The target was a DUF4760 domain-containing protein from Bradyrhizobium: MAVDFGNVPQWITVGIAAMAGWLAYTSLQSQRVIARRRAAFDMFLKTETDEKMLTAFDKFHAGIQAMRKASSVEAFCISEDKETREHYFCIRKYLNIHELIAVGLREEVLDADVVYFYWGDTLTNHYSDAKPVLDFLAKREKNKYTYADLHELNAKWVARKAKATG

The starting binder was a nanobody: EVQLVESGGGLVKPGGSLRLSCAASGFTFSILRMAWFRQAPGKEREFVSAIFSNGEIIYADSVKGRFTISRDNAKNSLYLQMNSLRAEDTAVYYCAALPSQSGGPNRLYWGQGTLVTVSS

Co-folded model of the target and the binder:
């Protein structure tokens, strides 16, 4: 038997619905924050134990050294020499990981505070090391949007660090 | 050999205060990024607060206004002043450090943890 509540004032019913909607909204926002922090934390735990990531960094570093020994950044980036091409591609693969992190921050899939704590210095240092390659790519029509999110994130974090010291 | 040792945990009533300490050794302390994390029973470890070598400070939203992170480079120590404690702050609190590294991915160093219990 259904219970008849009679003529419950409509403003009370609307108020209950509004409160329920607000509670659902705040619950969803809380879950999004927790998921972003979990994703960022899991990502960095994996990078500390993932042998492939450690190897990627070592090859990036070697690639940067090879770039610095080249006659010019352009000669390095366009070389058809097998060893030089491998160094260039290792730099690009590692930069692609940084762009993916920057995209994850822009799309709010990664928590900015956790990522900044873990990689704030790392990302800006690697960006600085790779800047000649990034500048070379930015001048080319087919690459003008390449690493766009990484460029933006680096500028934001450099400014953030400058404010903190100021 | 790097070591982080937390202390200052204990039992406290809701609304109370507690100050955690973390002594660091085997580091050049002044260049460390340092943080507090916590892990409640049955939950994943979560970020609480961080302090950078340049003095920048970050707090998780859940602790802003109640917790204060600080460091004393002369004593190689990190602190967390926890005020207005709530039952949901009950957790093992971990000190973490990221030394400056130019030659590889960051390696996060952890202490063993200190238990904070907030209960009537």
């Amino acid at each position: 038997m259904a219970v008849d509540f009679g003529n419950v004032p409509q403003w009370i019913t609307v108020g209950i619905a509004a409160m329920a909607g607000w509670l659902a909204y705040t619950s969803l926002q809380s879950q999004r924050v927790i998921a972003r922090r979990r994703a960022a934390f899991d990502m960095f735990l994996k990078t500390e134990t993932d042998e492939k990531m450690l190897t990627a960094f070592d090859k990036f570093h070697a690639g940067i050294q090879a770039m610095r020994k080249a006659s010019s950044v352009e000669a390095f980036c366009i070389s058809e020499d097998k060893e030089t091409r491998e160094h260039y591609f290792c730099i690009r693969k590692y930069l692609n990981i940084h762009e993916l992190i920057a995209v994850g921050l822009r799309e709010e899939v990664l928590d900015a505070d956790v990522v900044y704590f873990y990689w704030g210095d790392t990302l800006t240092n690697h960006y600085s090391d790779a800047k000649p390659v990034l500048d070379f790519l930015a001048k080319r029509e087919k690459n003008k949007y390449t690493y766009a999110d990484l460029h933006e994130l680096n500028a934001k974090w450099v400014a953030r660090k400058a404010k903190a010291t100021g | 050999e790097v070591q982080l040792v937390e202390s200052g945990g204990g039992l406290v009533k809701p609304g109370g205060s507690l100050r955690l300490s973390c002594a660091a050794s085997g580091f050049t302390f002044s260049i460390l990024r340092m943080a507090w994390f916590r892990q409640a029973p049955g939950k994943e470890r979560e970020f609480v607060s961080a302090i950078f070598s340049n003095g920048e400070i970050i707090y998780a939203d859940s602790v802003k206004g109640r917790f204060t992170i600080s460091r004393d480079n002369a004593k190689n120590s990190l602190y967390l002043q926890m005020n207005s404690l709530r039952a949901e702050d009950t957790a093992v609190y971990y000190c973490a450090a990221l030394p400056s590294q130019s030659g590889g991915p960051n390696r996060l160093y952890w202490g063993q943890g200190t238990l904070v219990t907030v209960s009537s």

The site was mostly helical. Target Phe117 and Tyr118 lay at its centre, with binder residues 33, 35, 37, 50, 52, 98, 106 and 108 gathered around them. The binder's framework covered target Phe41, CDR2 reached target Arg160, and CDR3 met target Leu54 and Phe57. Numbering is sequential along each chain and follows no antibody scheme. Every structure and binding outcome here was computed, not measured.

## Mutant 1: CDR3

Compared with the starting design, the first incumbent, the binder carrying Pro99Val, Ser102Gly and Gly103Asp showed a large loss of predicted affinity. Of the original residues, only Gly103 had reached the target, grazing its Phe57. The mutant could not be placed reliably, so the contacts left the loss unexplained.

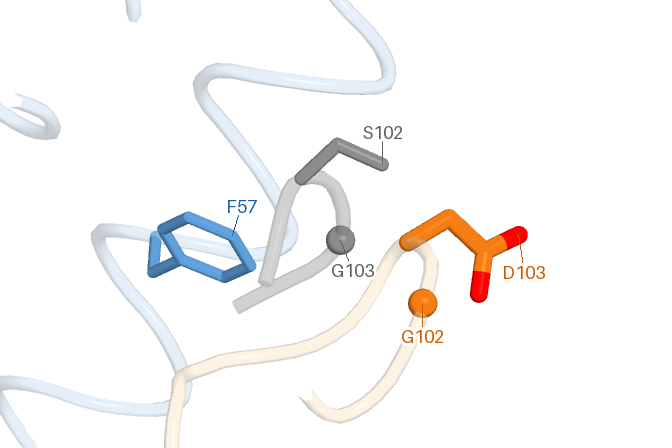
Gly103Asp and Ser102Gly with target Phe57; old side chains are gray, new ones orange and target residues blue. Dashes in these pictures mark polar contacts in a single prediction; the text follows the consensus of the predictions, so the two can differ.

## Mutant 2: all three loops

Ala35Phe, Phe52Met and Leu108Gln were modelled together and appeared to impair binding severely. All three original residues had rested against target Phe117, and no dependable arrangement emerged without them. Crowding at position 35 or a polar amide against the target's aromatic rings may have contributed.

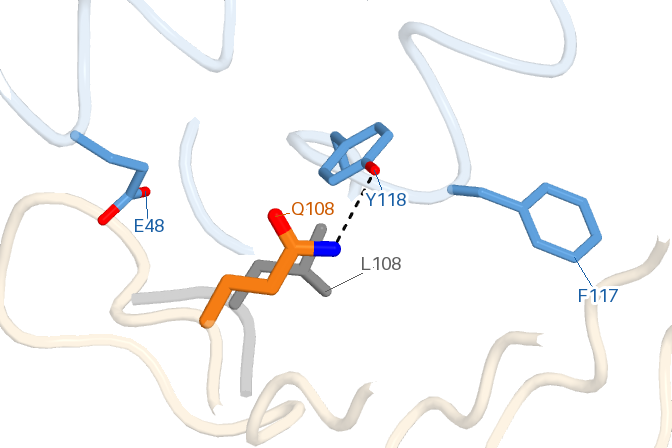
Leu108Gln with target Glu48, Phe117 and Tyr118.

## Mutant 3: late CDR3

The predicted verdict on Gly104Leu, Arg107Lys and Leu108Met was steady binding, and the incumbent stayed. Leu104 and Lys107 made fuller contact with target Phe57 and Glu48, respectively, while Met108 preserved leucine's hydrophobic packing. Binder Pro105 gained target Trp119, but binder Asn106 lost its packing against target Tyr118, so the changes may have cancelled out.

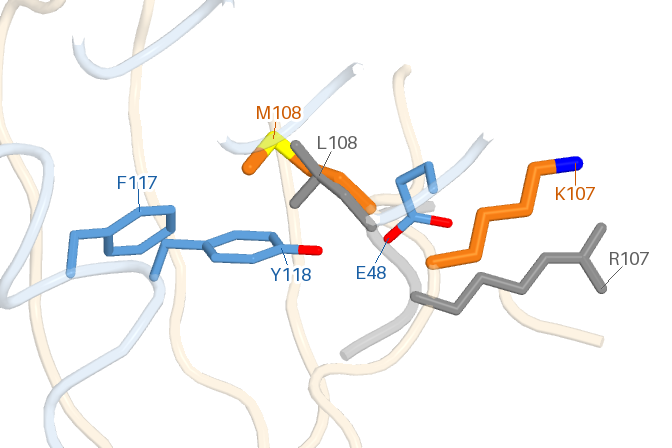
Leu108Met and Arg107Lys with target Glu48, Phe117 and Tyr118.

## Mutant 4: central CDR3

Relative to the incumbent, the binder carrying Ser100Val, Ser102Tyr and Gly103Trp gained predicted affinity, and all three replacements were carried forward. The small original residues had made almost no contact. Tyr102 now lay against target Asn125, His126 and Asp129, hydrogen-bonding to the last two, while Trp103 reached target Phe60, His61, Ile64 and Asp129. Val100 only brushed the surface. The aromatic rings probably helped by covering unused surface, although this mutant isolated neither.

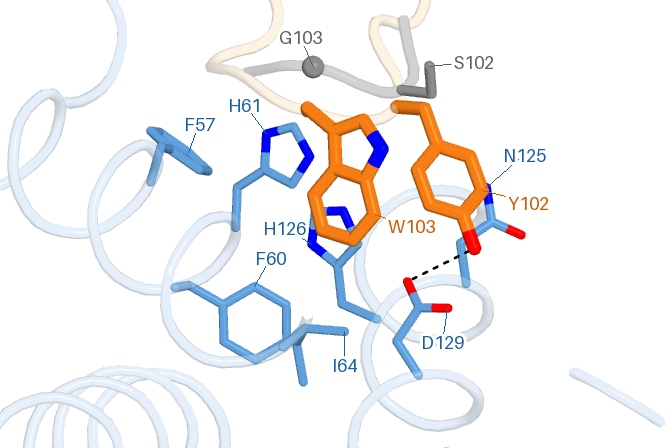
Gly103Trp and Ser102Tyr with target Phe60, His61, Ile64, Asn125, His126 and Asp129.

## Mutant 5: position 102

Tyr102Gly was modelled alone and appeared to weaken binding greatly. Glycine removed the ring that had met target Asn125, His126 and Asp129, and the binder's placement became uncertain. This isolated the importance of Tyr102, plausibly through its packing and hydrogen bonding, though glycine may also have loosened the loop.

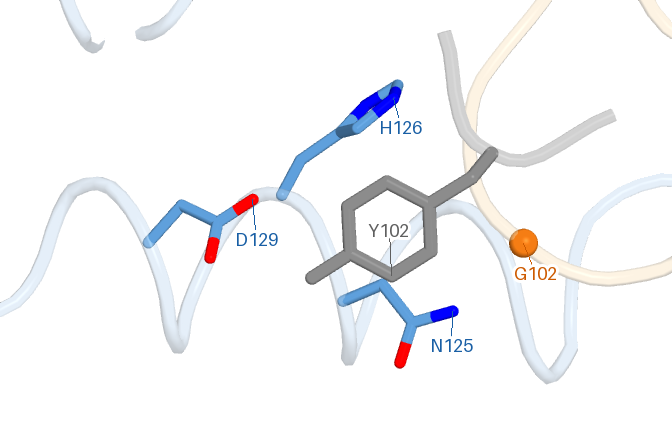
Tyr102Gly with target Asn125, His126 and Asp129.

## Mutant 6: CDR2 and CDR3

For Ala50Phe, Val100Thr and Pro105Val, the computed verdict was much worse binding. Ala50 had sat against target Phe117, and Pro105 against target Leu54 and Phe57. With no trustworthy structure for the mutant, overfilling position 50 and losing proline's rigidity remained only possible causes.

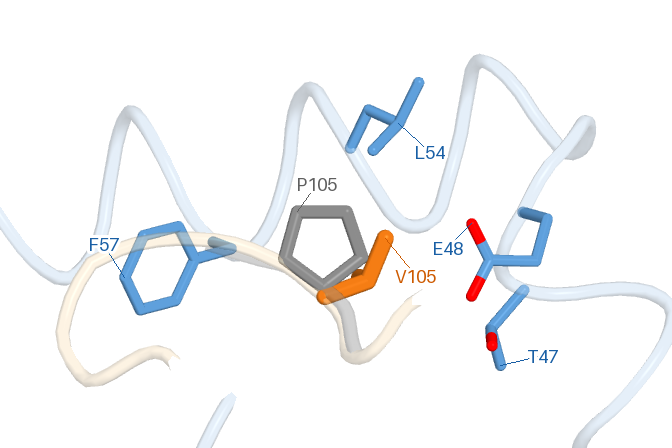
Pro105Val with target Thr47, Glu48, Leu54 and Phe57.

## Mutant 7: position 33

Against the incumbent, the binder carrying Arg33Phe showed a steep drop in predicted affinity. Arginine had hydrogen-bonded to the backbone of target Tyr116 and Phe117 and lain beside target Asp121. Phenylalanine offers neither a side-chain donor nor a positive charge, which may be why no convincing complex formed.

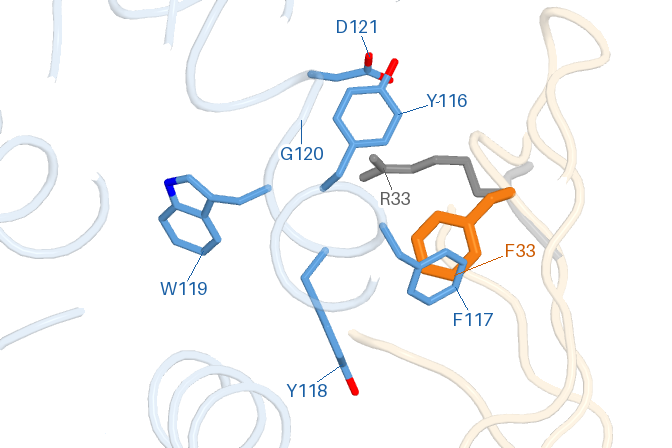
Arg33Phe, laid onto the earlier design's pose, with target Tyr116, Phe117 and Asp121.

## Mutant 8: CDR2

Modelling Asn54Val with Glu56Met suggested badly impaired binding. Asn54 had touched target Thr165, while Glu56 had formed a hydrogen bond to target Tyr116 and a salt bridge with target Arg160. The mutant had no clear binding position. Losing the carboxylate was a likely cause, though it was not tested separately.

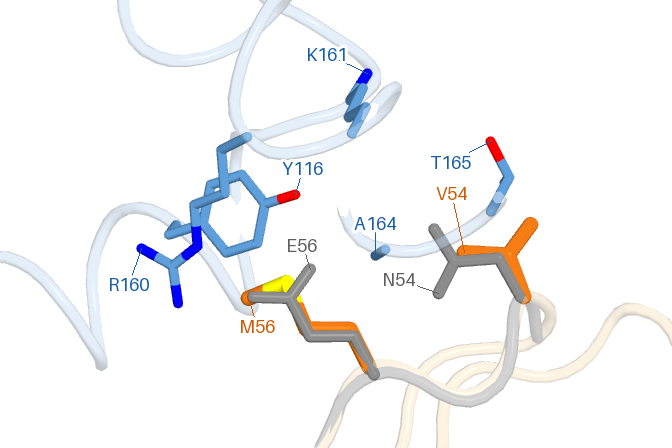
Glu56Met and Asn54Val, laid onto the earlier design's pose, with target Tyr116, Arg160 and Thr165.

## Mutant 9: positions 101 to 103

The verdict on Gln101Arg, Tyr102Gly and Trp103Asp was far weaker predicted binding. Both rings that had spanned the target surface from Phe60 to Asp129 were gone, and the binder could not be positioned with confidence. Since Tyr102Gly alone had caused a large loss, this revealed little about the other replacements.

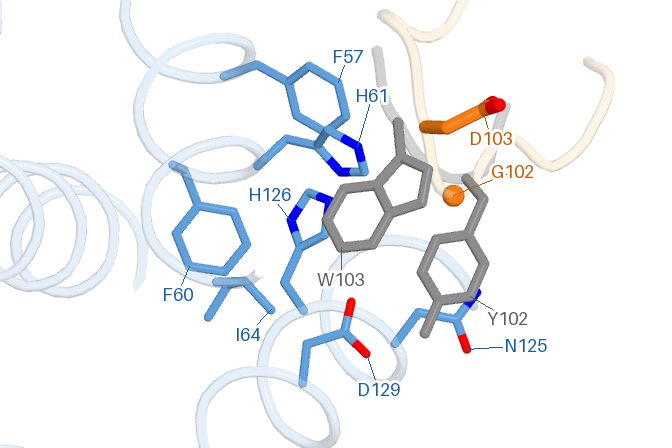
Trp103Asp and Tyr102Gly with target Phe60, His61, His126 and Asp129.

## Mutant 10: positions 33 and 104

The binder carrying Arg33Lys and Gly104Lys showed higher predicted affinity than the incumbent and took its place. Lys33 kept the hydrogen bond to the backbone of target Phe117, gave up the one to Tyr116, and formed a salt bridge with target Asp121. Lys104, like glycine, merely skimmed target Phe57, and binder Glu44 lost its salt bridge to target Arg38. The new charge pair offered a plausible explanation, but neither lysine was tried alone.

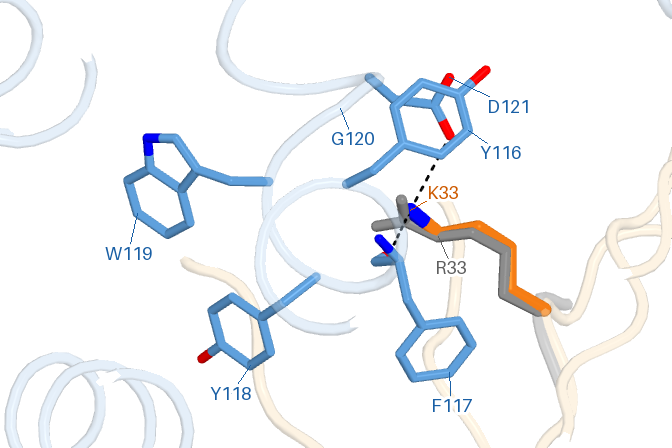
Arg33Lys with target Tyr116, Phe117 and Asp121.

## Mutant 11: position 106

Asn106Pro, modelled by itself, appeared to enhance binding and was kept. Asparagine had hydrogen-bonded to target Tyr118 and Thr122, whereas proline leaned on target Trp119. Binder Pro105 gained target Thr47, though Asn54 and Trp103 each shed some packing. Nonpolar contact and a stiffer loop may have outweighed the lost hydrogen bonds.

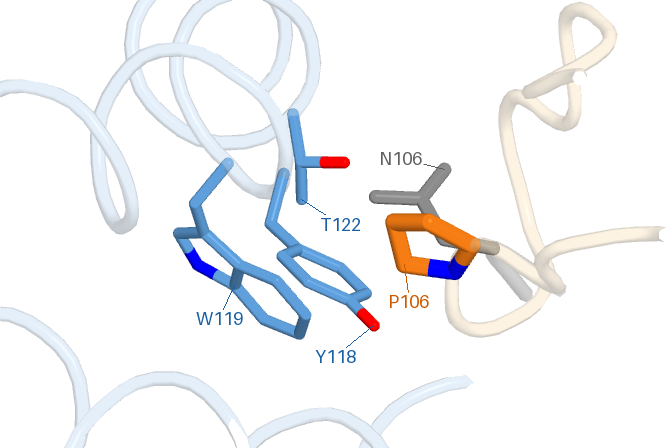
Asn106Pro with target Tyr118, Trp119 and Thr122.

## Mutant 12: positions 103, 104 and 106

For Trp103His, Lys104Ile and Pro106Ile, the computed verdict was sharply worsened binding. His103 made a backbone hydrogen bond to target Thr122 but lacked tryptophan's contacts with target Phe60, His61 and His126. Ile104 settled against target Leu54 and Phe57, while Ile106 left target Trp119. Binder Tyr102 also lost contacts, suggesting that the disturbance spread along the loop.

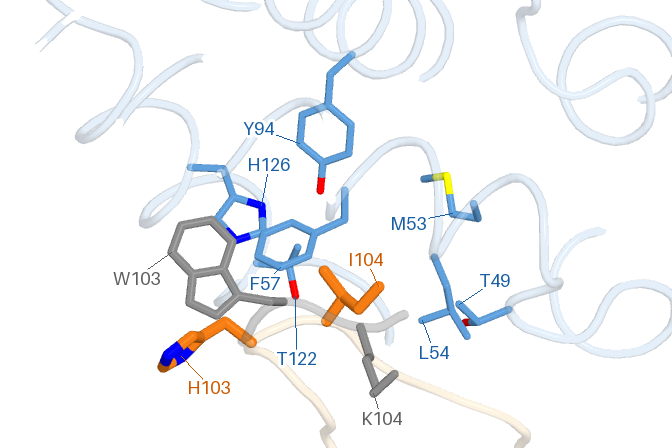
Trp103His and Lys104Ile with target Leu54, Phe57, Thr122 and His126.

## Mutant 13: CDR3 flanks

Compared with the incumbent, the binder carrying Pro99Val, Gln101Arg and Leu108Ala gained predicted affinity, and all three were retained. Position 99 still made no lasting contact, and Arg101 only grazed target Glu48. Ala108 kept a backbone hydrogen bond to that glutamate but gave up leucine's packing against target Phe117 and Tyr118. Binder Val100 gained packing against target Asp121, while binder Glu44 came near the like-charged target Asp42. These mixed changes did not explain the gain.

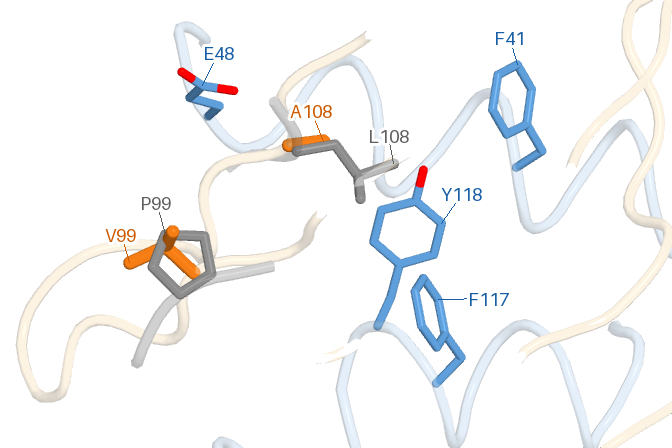
Leu108Ala and Pro99Val with target Phe41, Glu48, Phe117 and Tyr118.

## Mutant 14: positions 33 and 98

When Lys33Tyr and Leu98Ile were modelled, binding appeared greatly impaired. Tyr33 still touched target Phe117 but lost the bond to its backbone, and a hydrogen bond replaced the salt bridge to target Asp121. Ile98 kept leucine's partners. Together with Arg33Phe, this suggested that position 33 favored a flexible, positively charged donor.

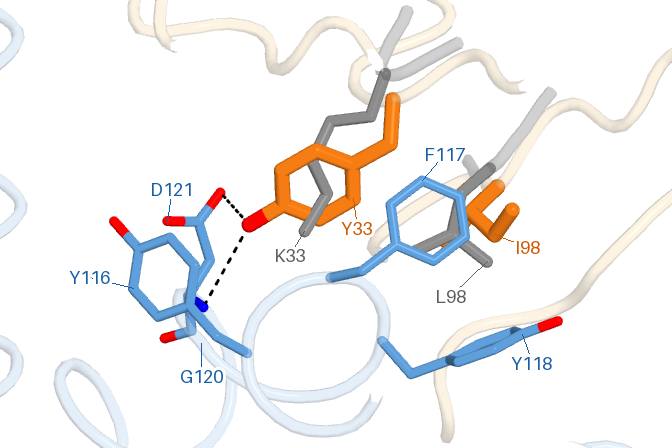
Lys33Tyr and Leu98Ile with target Phe117, Tyr118 and Asp121.

## Mutant 15: positions 50 and 107

The predicted verdict on Ala50Lys and Arg107Lys was much poorer binding. Lys50 put a long, charged side chain against target Phe117, and the framework lost contacts with target Phe41 and Val114. Lys107 lacked the salt bridge that arginine had by then formed with target Glu48. Arg107Lys had been tolerated in mutant 3, which pointed toward position 50, although that earlier background had no such bridge to lose.

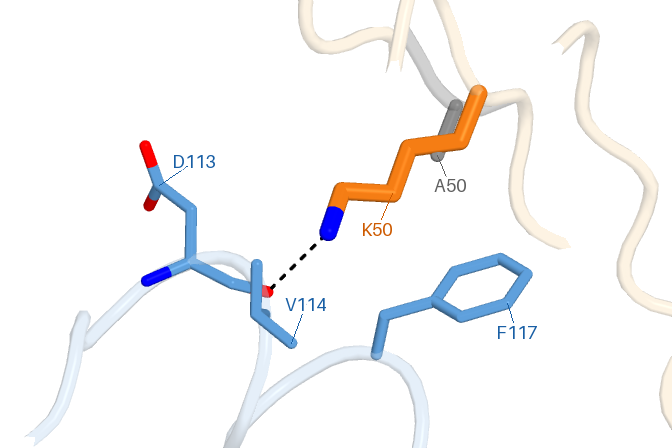
Ala50Lys with target Asp113, Val114 and Phe117.

## Mutant 16: positions 101, 102 and 104

Beside the incumbent, the binder carrying Arg101Ser, Tyr102Asn and Lys104Leu showed a large fall in predicted affinity. Asn102 hydrogen-bonded to target His61, Asn125 and His126 but lost tyrosine's packing and its bond to target Asp129. Binder Trp103 also slipped off target Phe60. Positions 101 and 104 made little contact before or after, so the missing ring was the likeliest cause.

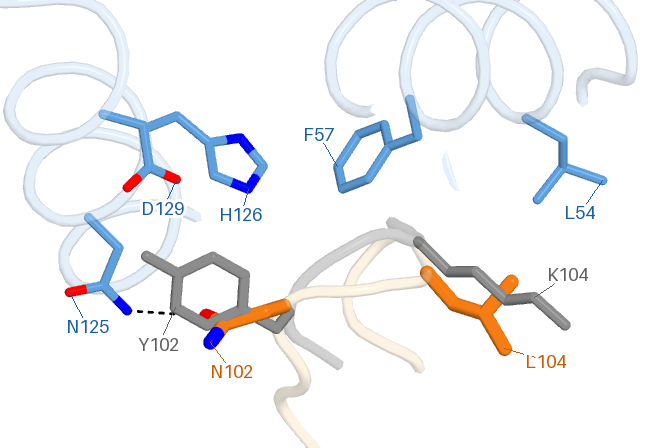
Tyr102Asn and Lys104Leu with target Leu54, Phe57, Asn125, His126 and Asp129.

## The resulting design

Mutant 13 was the best overall, with far stronger predicted binding than the start. It carried Arg33Lys, Pro99Val, Ser100Val, Gln101Arg, Ser102Tyr, Gly103Trp, Gly104Lys, Asn106Pro and Leu108Ala.

Its sequence was: EVQLVESGGGLVKPGGSLRLSCAASGFTFSILKMAWFRQAPGKEREFVSAIFSNGEIIYADSVKGRFTISRDNAKNSLYLQMNSLRAEDTAVYYCAALVVRYWKPPRAYWGQGTLVTVSS

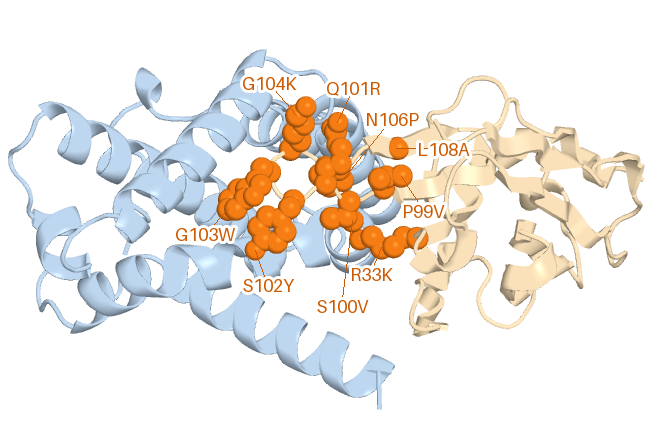
The final complex, with the target pale blue, the binder pale orange and side chains that differ from the start as orange spheres.

The predictions favored large aromatics in the binder's CDR3: Tyr102 against target Asn125, His126 and Asp129 and, on less direct evidence, Trp103 against target Phe60 and His61. They also favored proline at 106, beside target Trp119. Complementary charges surrounded the core, with binder Lys33, Glu56 and Arg107 pairing with target Asp121, Arg160 and Glu48, respectively. Target Phe117 was best enclosed by the binder's small Ala35 and Ala50 and hydrophobic Phe52 and Leu98, while framework Phe37 and Trp110 covered target Phe41.

The clearest changes to avoid, according to the predictions, were removing the ring at binder position 102 and placing one at 33. Bulk at 35 or 50, loss of the acid at 56 and smaller residues at 103 also accompanied large predicted losses, though always alongside other replacements.